User: An arginine near the N-terminus stands out in this site on the fused toxin protein of Sistrurus catenatus edwardsii. How does my antibody Fv meet it?

Target: QDPPRFCSLPAETGECRGRIPRFYYNSASKQCEQFFYSGCGGNANNFETKDQCHYTCVEKPGVCPPRPQQQGQEGKNCENDWKCPGQQKCCRYRGKTECKDAVFEKFASTTRTPTSIGSTPVGSSVPT

Starting Fv: VH: QVQLQESGPGLVKPSETLSLTCTVSGFSSSSPEDHWVRQAPGKGLEWLGVIRQNGNPTYNTPFTSRLTISVDTSKNQFSLKLSSVTAADTAVYYCARWSPSNLLHWGQGTLVTVSS VL: EIVLTQSPDFQSVTPKEKVTITCRASQSVGSILHWYQQKPDQSPKLLIKHASTLQSGIPSRFSGSGSGTDFTLTINSLEAEDAATYYCQQDYYNPVTFGQGTKLEIK

Modelled complex:
């Protein structure tokens, strides 16, 4: 599955005069990076927190299941969720990565638990 | 003034290739993407695919084996080729240019009829 | 693929009345859901982008709301010129998808 389409947009400061710290996904570096947002305009690649950006553009929805069990079968190594088929996530267990089905409960293997899935942090959803 | 104009044959025989070109004029935008959408008579809108200015396309799954979208940035044109057509491919074909601010800006559409 | 299901498919409406059209997405699209109007022999016209942002030149009787999977287009006081087919559309994920359409006619 591909990331949300807006994750490939450039950061847009907008035409207002504010200087608000925001985050965007940089498709070249494949990381969420800070930029200063003017307060109006722009596009959907604009998040209030780095975690919101990360769990939207870097990771697929849901969280990794709590493993390991015994010697689970080794899946293919993966760099990120987008290298896994369908809705599977790239999960790290004891230093190895493999694609696993996501869970939507608080059994994530990471400290980054999504607080809002599918939300767009830029104010485009609110009339101005 | 920004305009998109579809051009190509309005009649195509079954099993042949449907070929259309979209010419864009007066349009300026960051991160544009060029789309094809069709609408069979009396039916809804069906997205066919998109091409980015670097020539990288994405096709809707049912069309991956038959559809080719290409772009000629020097002429500000992009094109569609749909092979092995049948009567089910009879539709109005729209080209559209997408931008983050305007979303899809549509051409007027061109009817293509697939008939012997 | 995200399936958008509109309701109703068809509605015949008296002028000046309120019309509500719904769009349900098969998975969350956040606020990245748009509404188009299409009149016969015309290309689609963008009414509302990002769930609720009314486009320039569109009458204020049109409004949109919703997020996630449930979205609504409202026409507060229907005018004769609003007879058309209405589509919701998402471009959150590829492939871009449209709802099946809602045709409004004037009684």
């Amino acid at each position: 599955q591909d990331p949300p389409r807006f994750c490939s947009l450039p950061a847009e400061t907008g035409e207002c005069r504010g200087r608000i710290p925001r985050f965007y996904y940089n498709s070249a570096s494949k990381q969420c990076e800070q930029f200063f947002y003017s307060g109006c305009g722009g596009n959907a690649n604009n998040f209030e927190t780095k975690d919101q950006c990360h769990y939207t553009c870097v990771e697929k929805p849901g969280v990794c299941p709590p493993r390991p069990q015994q010697q689970g079968q080794e899946g293919k190594n993966c760099e990120n969720d987008w290298k896994c088929p369908g809705q599977q996530k790239c999960c790290r267990y004891r230093g190895k990565t493999e694609c696993k089905d996501a869970v939507f409960e608080k059994f994530a293997s990471t400290t980054r638990t999504p607080t809002s899935i599918g939300s767009t942090p830029v104010g485009s959803s609110v009339p101005t | 003034q920004v305009q998109l104009q579809e051009s190509g044959p309005g009649l195509v025989k079954p099993s042949e290739t449907l070929s259309l070109t979209c010419t864009v004029s007066g349009f300026s935008s960051s991160s544009p993407e060029d789309h094809w959408v069709r609408q069979a008579p009396g039916k809804g809108l069906e997205w066919l695919g998109v091409i980015r200015q670097n020539g990288n396309p994405t096709y809707n799954t049912p069309f991956t084996s038959r559809l080719t979208i290409s772009v000629d940035t020097s002429k500000n044109q992009f094109s569609l080729k749909l092979s092995s057509v049948t009567a089910a491919d009879t539709a109005v074909y729209y080209c559209a240019r997408w931008s983050p601010s305007n979303l899809l800006h549509w051409g007027q559409g061109t009817l293509v009829t697939v008939s012997s | 693929e995200i399936v958008l299901t509109q309701s109703p498919d068809f509605q015949s409406v008296t002028p000046k009345e309120k019309v509500t059209i719904t769009c349900r997405a098969s998975q969350s699209v956040g606020s990245i859901l748009h509404w188009y109007q299409q009149k016969p022999d015309q290309s689609p016209k963008l009414l509302i982008k990002h769930a609720s942002t009314l486009q320039s030149g569109i009458p204020s009787r049109f409004s949109g709301s919703g997020s996630g999977t449930d979205f609504t287009l409202t026409i507060n006081s229907l005018e004769a010129e609003d007879a058309a087919t209405y589509y919701c559309q998402q471009d959150y994920y590829n492939p871009v998808t449209f709802g099946q359409g809602t045709k409004l006619e004037i009684k």

Advisor: That is R5. I label binder residues HC or LC for heavy or light chain, leave target residues unprefixed, and number each chain sequentially. All structures and binding changes here are computed, with no measurement to confirm them.

R5 forms a salt bridge with HC E33, hydrogen-bonds with LC N94 and the backbones of LC D91 and LC Y92, and rests against LC V96. Nearby, LC Y93 covers Q1, P3 and P4, LC I32 meets F6, and HC W98 and HC P100 lie against L9.

User: Does LC S28H/I32S/S52F/D91Q make the association less stable?

Advisor: Yes, it is predicted to be far less stable. LC I32 and LC D91 originally touch F6 and R5, while the replaced serines have no lasting partners. Disturbing those contacts may be the cost, but the variant cannot be placed reliably, and no replacement can be blamed alone.

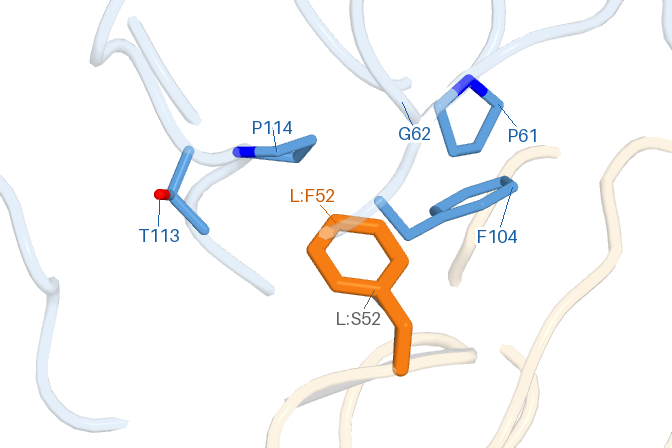
LC S52F near target P61, F104 and P114, with the old binder overlaid on the new pose, the old side chain gray, the new orange and the target blue. Dashes in these pictures mark polar contacts in a single prediction; only those that persist from model to model count as bonds in the text.

User: Is LC G30H bad news for binding?

Advisor: Yes, predicted binding is far worse. The glycine just grazes G118 and S119, and histidine leaves the binding geometry uncertain. Its ring may fit poorly here. The starting Fv remains the working design.

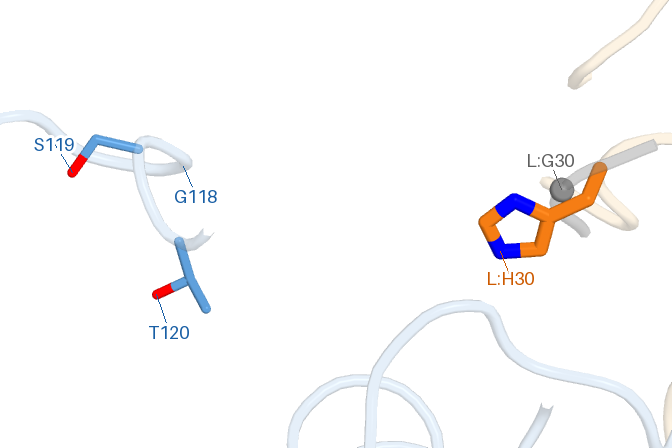
LC G30H beside target G118, S119 and T120.

User: Is HC R52Q tolerated without loss of affinity?

Advisor: Yes, and predicted affinity improves, so it enters the working design. Neither side chain touches the target consistently, so contacts don't explain the gain. Removing a positive charge might ease the approach of R5.

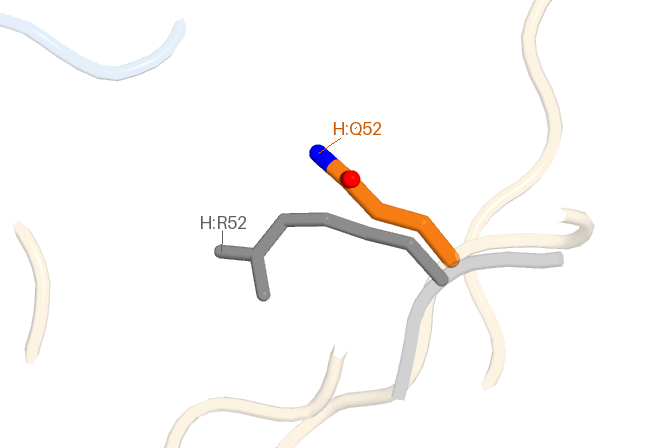
HC R52Q, with no target residue close enough to draw.

User: Does LC Y92F destabilize the complex?

Advisor: Yes, greatly, in the prediction. Phenylalanine keeps tyrosine's contacts with P4 and F6 and its backbone hydrogen bond to R5. The binder shifts, bringing HC S31 to P10 and LC S31 to V122, but nothing there accounts for the loss. Tyrosine stays.

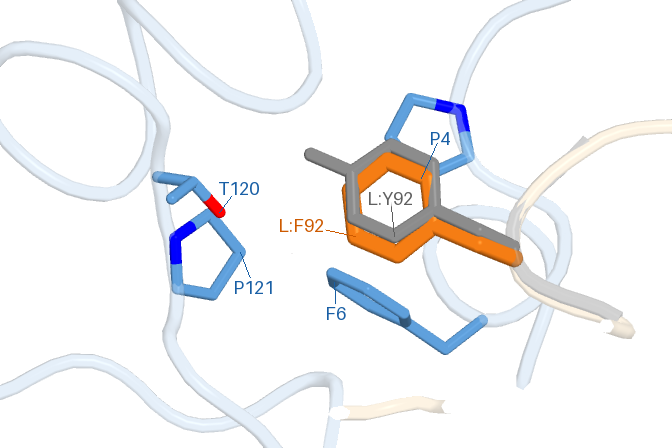
LC Y92F overlaid near target P4 and F6.

User: Is HC S30N/E33D with LC Y92W/N94Y bad for binding?

Advisor: Yes, the predicted loss is large. HC S30 hydrogen-bonds to E12 in the working design, and the other original residues all engage R5. The variant has no dependable placement. Rebuilding so much around the arginine plausibly spoils its fit, though the individual effects are inseparable.

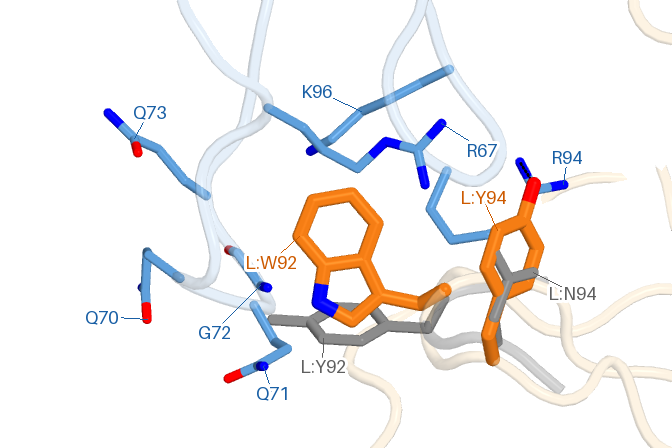
LC Y92W/N94Y overlaid near target R67, Q70, R94 and K96.

User: Does affinity survive LC G30N/I32F?

Advisor: Yes, it is expected to rise, and both replacements are kept. LC N30 hydrogen-bonds to the G118 backbone, where glycine had no regular partner. LC F32 retains isoleucine's contact with F6 and also reaches A44, a nonpolar patch that should suit a broad ring. Either replacement could drive the gain, which comes despite a shift that costs LC D91 its packing and a salt bridge with R5.

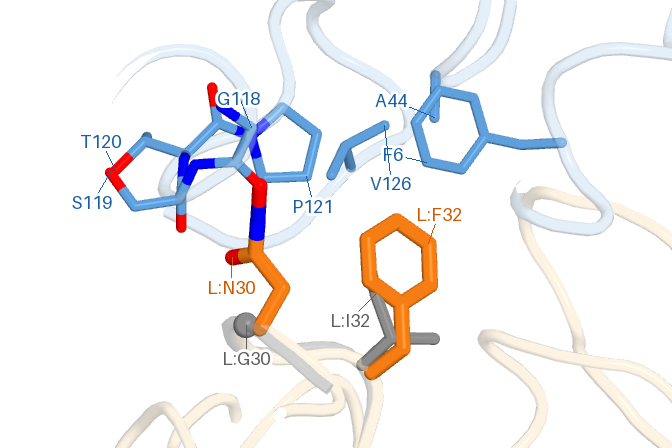
LC G30N/I32F overlaid near target F6, A44 and G118.

User: Does LC N94W weaken the association?

Advisor: Yes, the modelled association is weaker. Tryptophan still lies against R5 but loses asparagine's hydrogen bond to it. As the binder moves, LC D91 and LC V96 also let go of R5, although HC W98 reaches it. Arginine probably prefers a compact neighbour with an oxygen to accept its hydrogen bond.

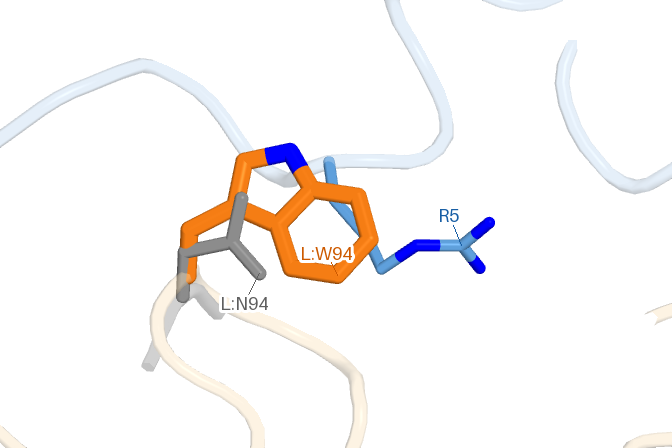
LC N94W beside target R5.

User: Is LC Y92D bad news?

Advisor: Yes, very bad for predicted binding. Tyrosine covers P4 and F6, whereas aspartate yields no trustworthy arrangement. A short, charged side chain is probably a poor match for those nonpolar rings.

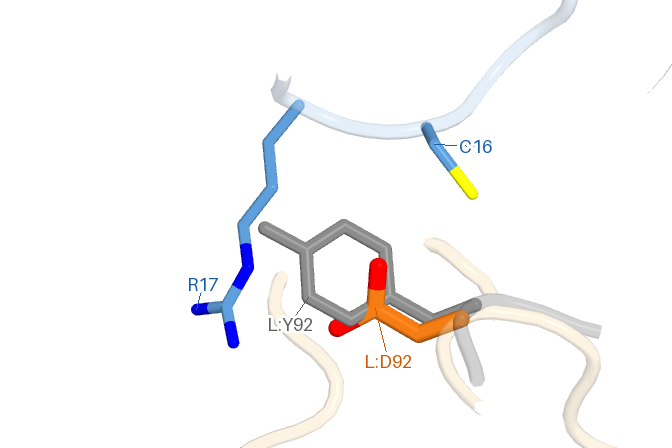
LC Y92D overlaid near target C16 and R17.

User: Is LC Y92M tolerated?

Advisor: Yes, with computed affinity about unchanged, so the working design keeps tyrosine. Methionine preserves the P4 and F6 contacts and the backbone bond to R5, though a shift separates LC Y93 from Q1. Apparently neither a ring nor a hydroxyl is essential, which leaves the phenylalanine result unexplained.

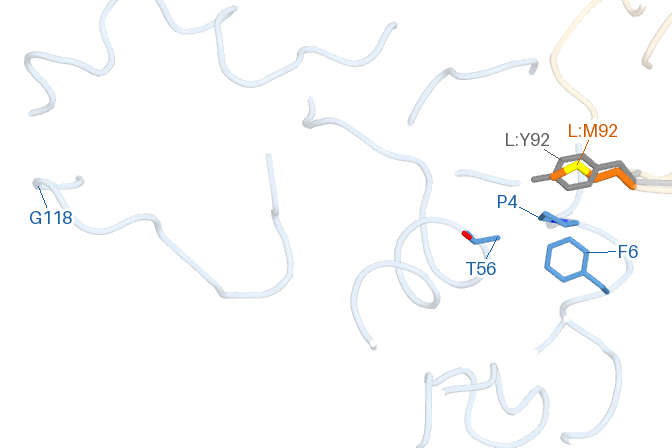
LC Y92M beside target P4, F6, T56 and G118.

User: Does HC E33F make the complex less stable?

Advisor: Yes, predicted stability drops sharply. Phenylalanine cannot reproduce glutamate's salt bridge to R5, and no convincing binding mode emerges. This suggests that the charge pair anchors the interface.

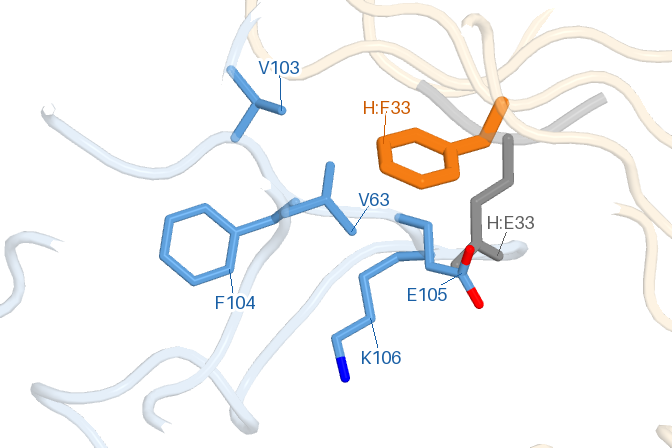
HC E33F overlaid near target V63, V103 and F104.

User: Does LC F32Y hurt binding?

Advisor: Yes, binding is predicted to suffer. The ring keeps F6 but trades A44 for V122 and a hydrogen bond to the T120 backbone. The binder moves, breaking the bonds from LC D91 to R5 and LC Y93 to Q1. Satisfying the added hydroxyl may pull it from a better position.

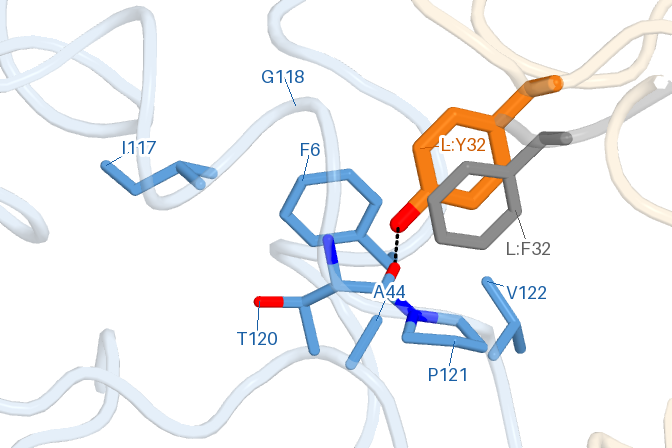
LC F32Y among target F6, A44, T120 and V122.

User: Can LC N30W go in without costing affinity?

Advisor: No, predicted affinity falls. Tryptophan gives up the hydrogen bond to the G118 backbone and leans on T111 and P114 instead. New hydrogen bonds elsewhere don't appear to compensate. Together with the histidine result, this suggests that bulky rings are unsuited to this position.

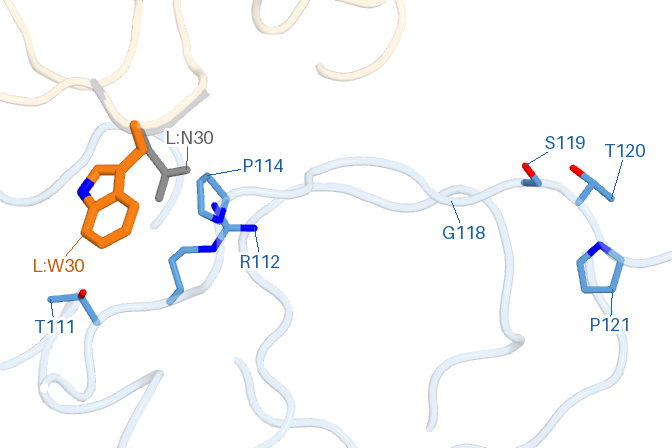
LC N30W near target T111, P114 and G118.

User: Does HC P32S/T58H/N102S with LC S31N loosen the association?

Advisor: No, it is modelled as slightly more stable, and this becomes the working design. None of the original residues holds the target steadily. Now HC H58 brushes D2 and LC N31 skims S119 and P121, while HC S32 and HC S102 remain unengaged. Hydrogen bonds appear from HC S31 to N43 and HC Q52 to S8, so the benefit may be indirect, with no single replacement earning the credit.

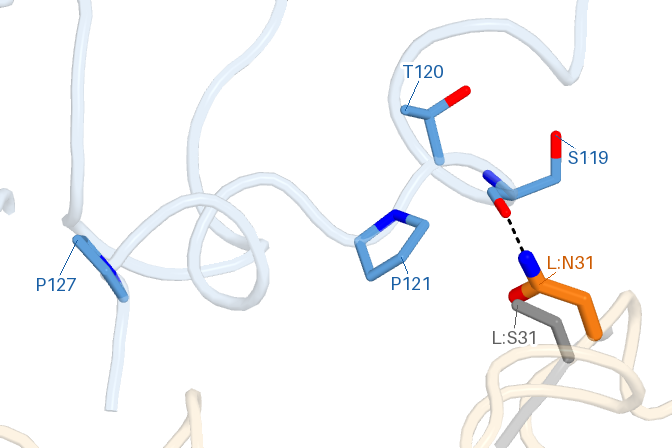
LC S31N beside target S119 and P121.

User: Is LC N31S/Y93S bad news for the binder?

Advisor: Yes, expected binding is much weaker. LC position 31 stays marginal, but LC S93 exchanges tyrosine's coverage of Q1, P3 and P4 for a hydrogen bond to the D2 backbone. Aromatic rings sit well against prolines, so that lost surface is the likelier cause, although it isn't tested alone.

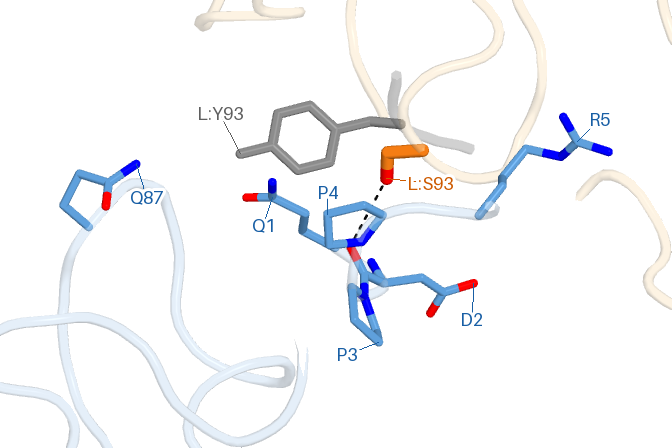
LC Y93S beside target Q1, D2, P3 and P4.

User: Is affinity preserved with HC S31H and LC N94E?

Advisor: No, computed affinity falls steeply. HC H31 rests on L9 and P10, giving up serine's hydrogen bonds to E12 and N43. LC E94 turns a hydrogen bond with R5 into a salt bridge but sits near the negatively charged D2, and the binder shifts. Repulsion and lost hydrogen bonds may together outweigh the new charge pair.

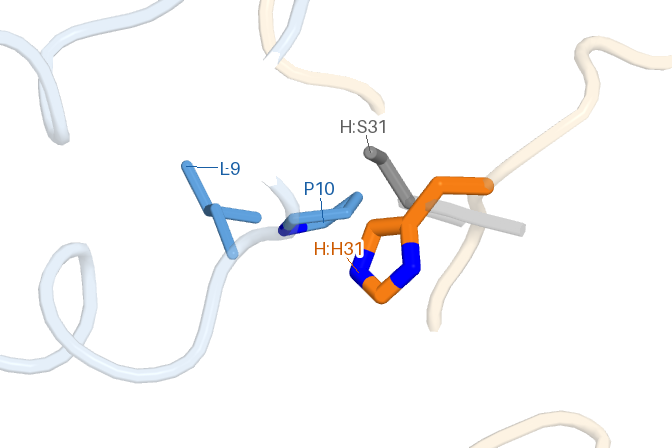
HC S31H overlaid near target L9 and P10.

User: Does HC S31K with LC F32I reduce stability?

Advisor: Yes, the predicted complex is far less stable. HC K31 touches P10 and forms a salt bridge with E12, replacing serine's bonds to E12 and N43. In the shifted complex, LC I32 holds neither F6 nor A44. Uncovering that patch may matter, but the lysine could contribute too.

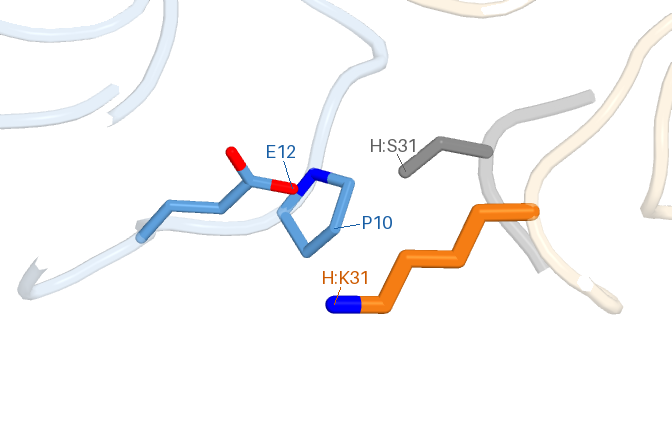
HC S31K overlaid near target P10 and E12.

User: Is HC S31L/P100E bad for binding?

Advisor: No, it is predicted to be neither good nor bad, and it isn't adopted. HC L31 substitutes packing against L9, P10 and E12 for serine's hydrogen bonds, while HC E100 loses proline's contact with N43. The binder resettles, with LC N30 reaching T120 and LC H50 reaching T128. Gains and losses may cancel.

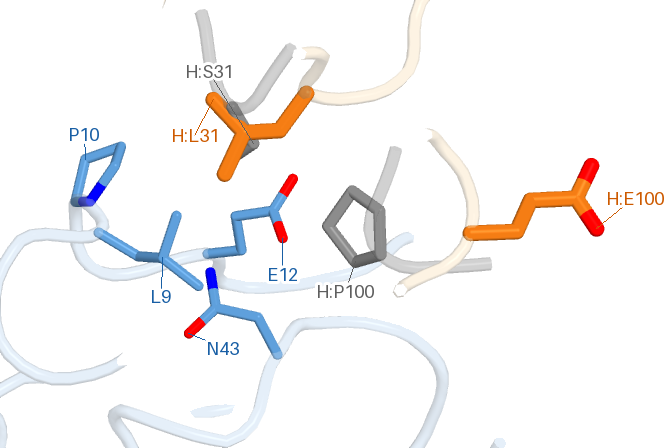
HC S31L/P100E overlaid near target L9, P10, E12 and N43.

User: Is HC D34N with LC N31D tolerated without loss?

Advisor: No, modelled affinity declines. HC position 34 has no regular partner either way. LC D31 goes beyond asparagine's glancing contact, pressing on S119 and bonding to the T120 backbone. However, the binder shifts, parting HC S31 from N43 and HC W98 from L9, which may cost more than it gains.

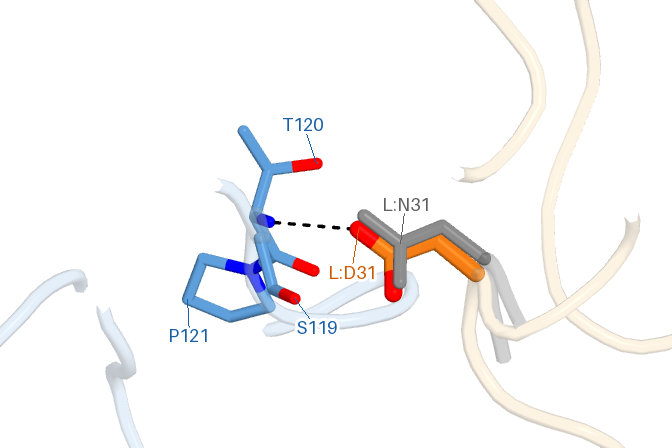
LC N31D beside target S119, T120 and P121.

User: Which design comes out best, and what does this target want?

Advisor: The best carries HC P32S/R52Q/T58H/N102S and LC G30N/S31N/I32F: VH: QVQLQESGPGLVKPSETLSLTCTVSGFSSSSSEDHWVRQAPGKGLEWLGVIQQNGNPHYNTPFTSRLTISVDTSKNQFSLKLSSVTAADTAVYYCARWSPSSLLHWGQGTLVTVSS VL: EIVLTQSPDFQSVTPKEKVTITCRASQSVNNFLHWYQQKPDQSPKLLIKHASTLQSGIPSRFSGSGSGTDFTLTINSLEAEDAATYYCQQDYYNPVTFGQGTKLEIK

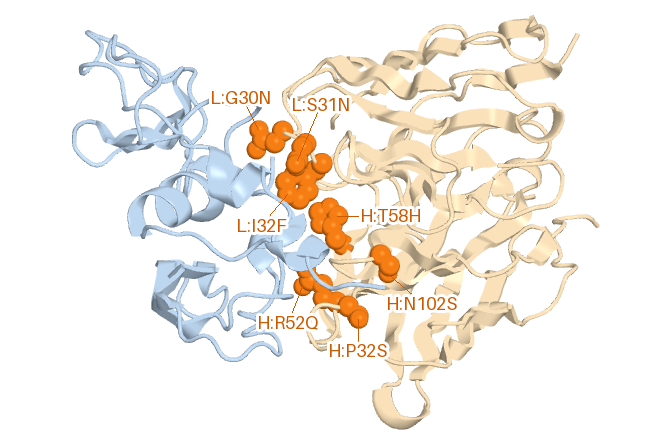
The whole final complex, with the target pale blue, the binder pale orange and side chains that differ from the start as orange spheres.

Its predicted binding is far better than the starting Fv's, with moderate confidence in the modelled interface.

The predictions favor surrounding R5 with an acid at HC 33, a compact neutral hydrogen-bond acceptor at LC 94, and backbone bonds from LC 91 and LC 92. Around that centre they favor broad packing: tyrosine at LC 93 over P3 and P4, tyrosine or methionine at LC 92 against P4 and F6, and phenylalanine at LC 32 against F6 and A44. HC W98 covers L9, though it is never varied. At the edges, they favor glutamine at HC 52 and asparagine at LC 30. Serine at HC 31 suits E12 and N43, although leucine is tolerated alongside HC P100E.

They argue against phenylalanine at HC 33, bulky rings at LC 30 or LC 94, aspartate or phenylalanine at LC 92, and tyrosine at LC 32. Less directly, they discourage shrinking LC 93 or placing an acid near D2. Extra peripheral contacts seldom improve predicted binding when the hold on the stretch from Q1 to L9 loosens.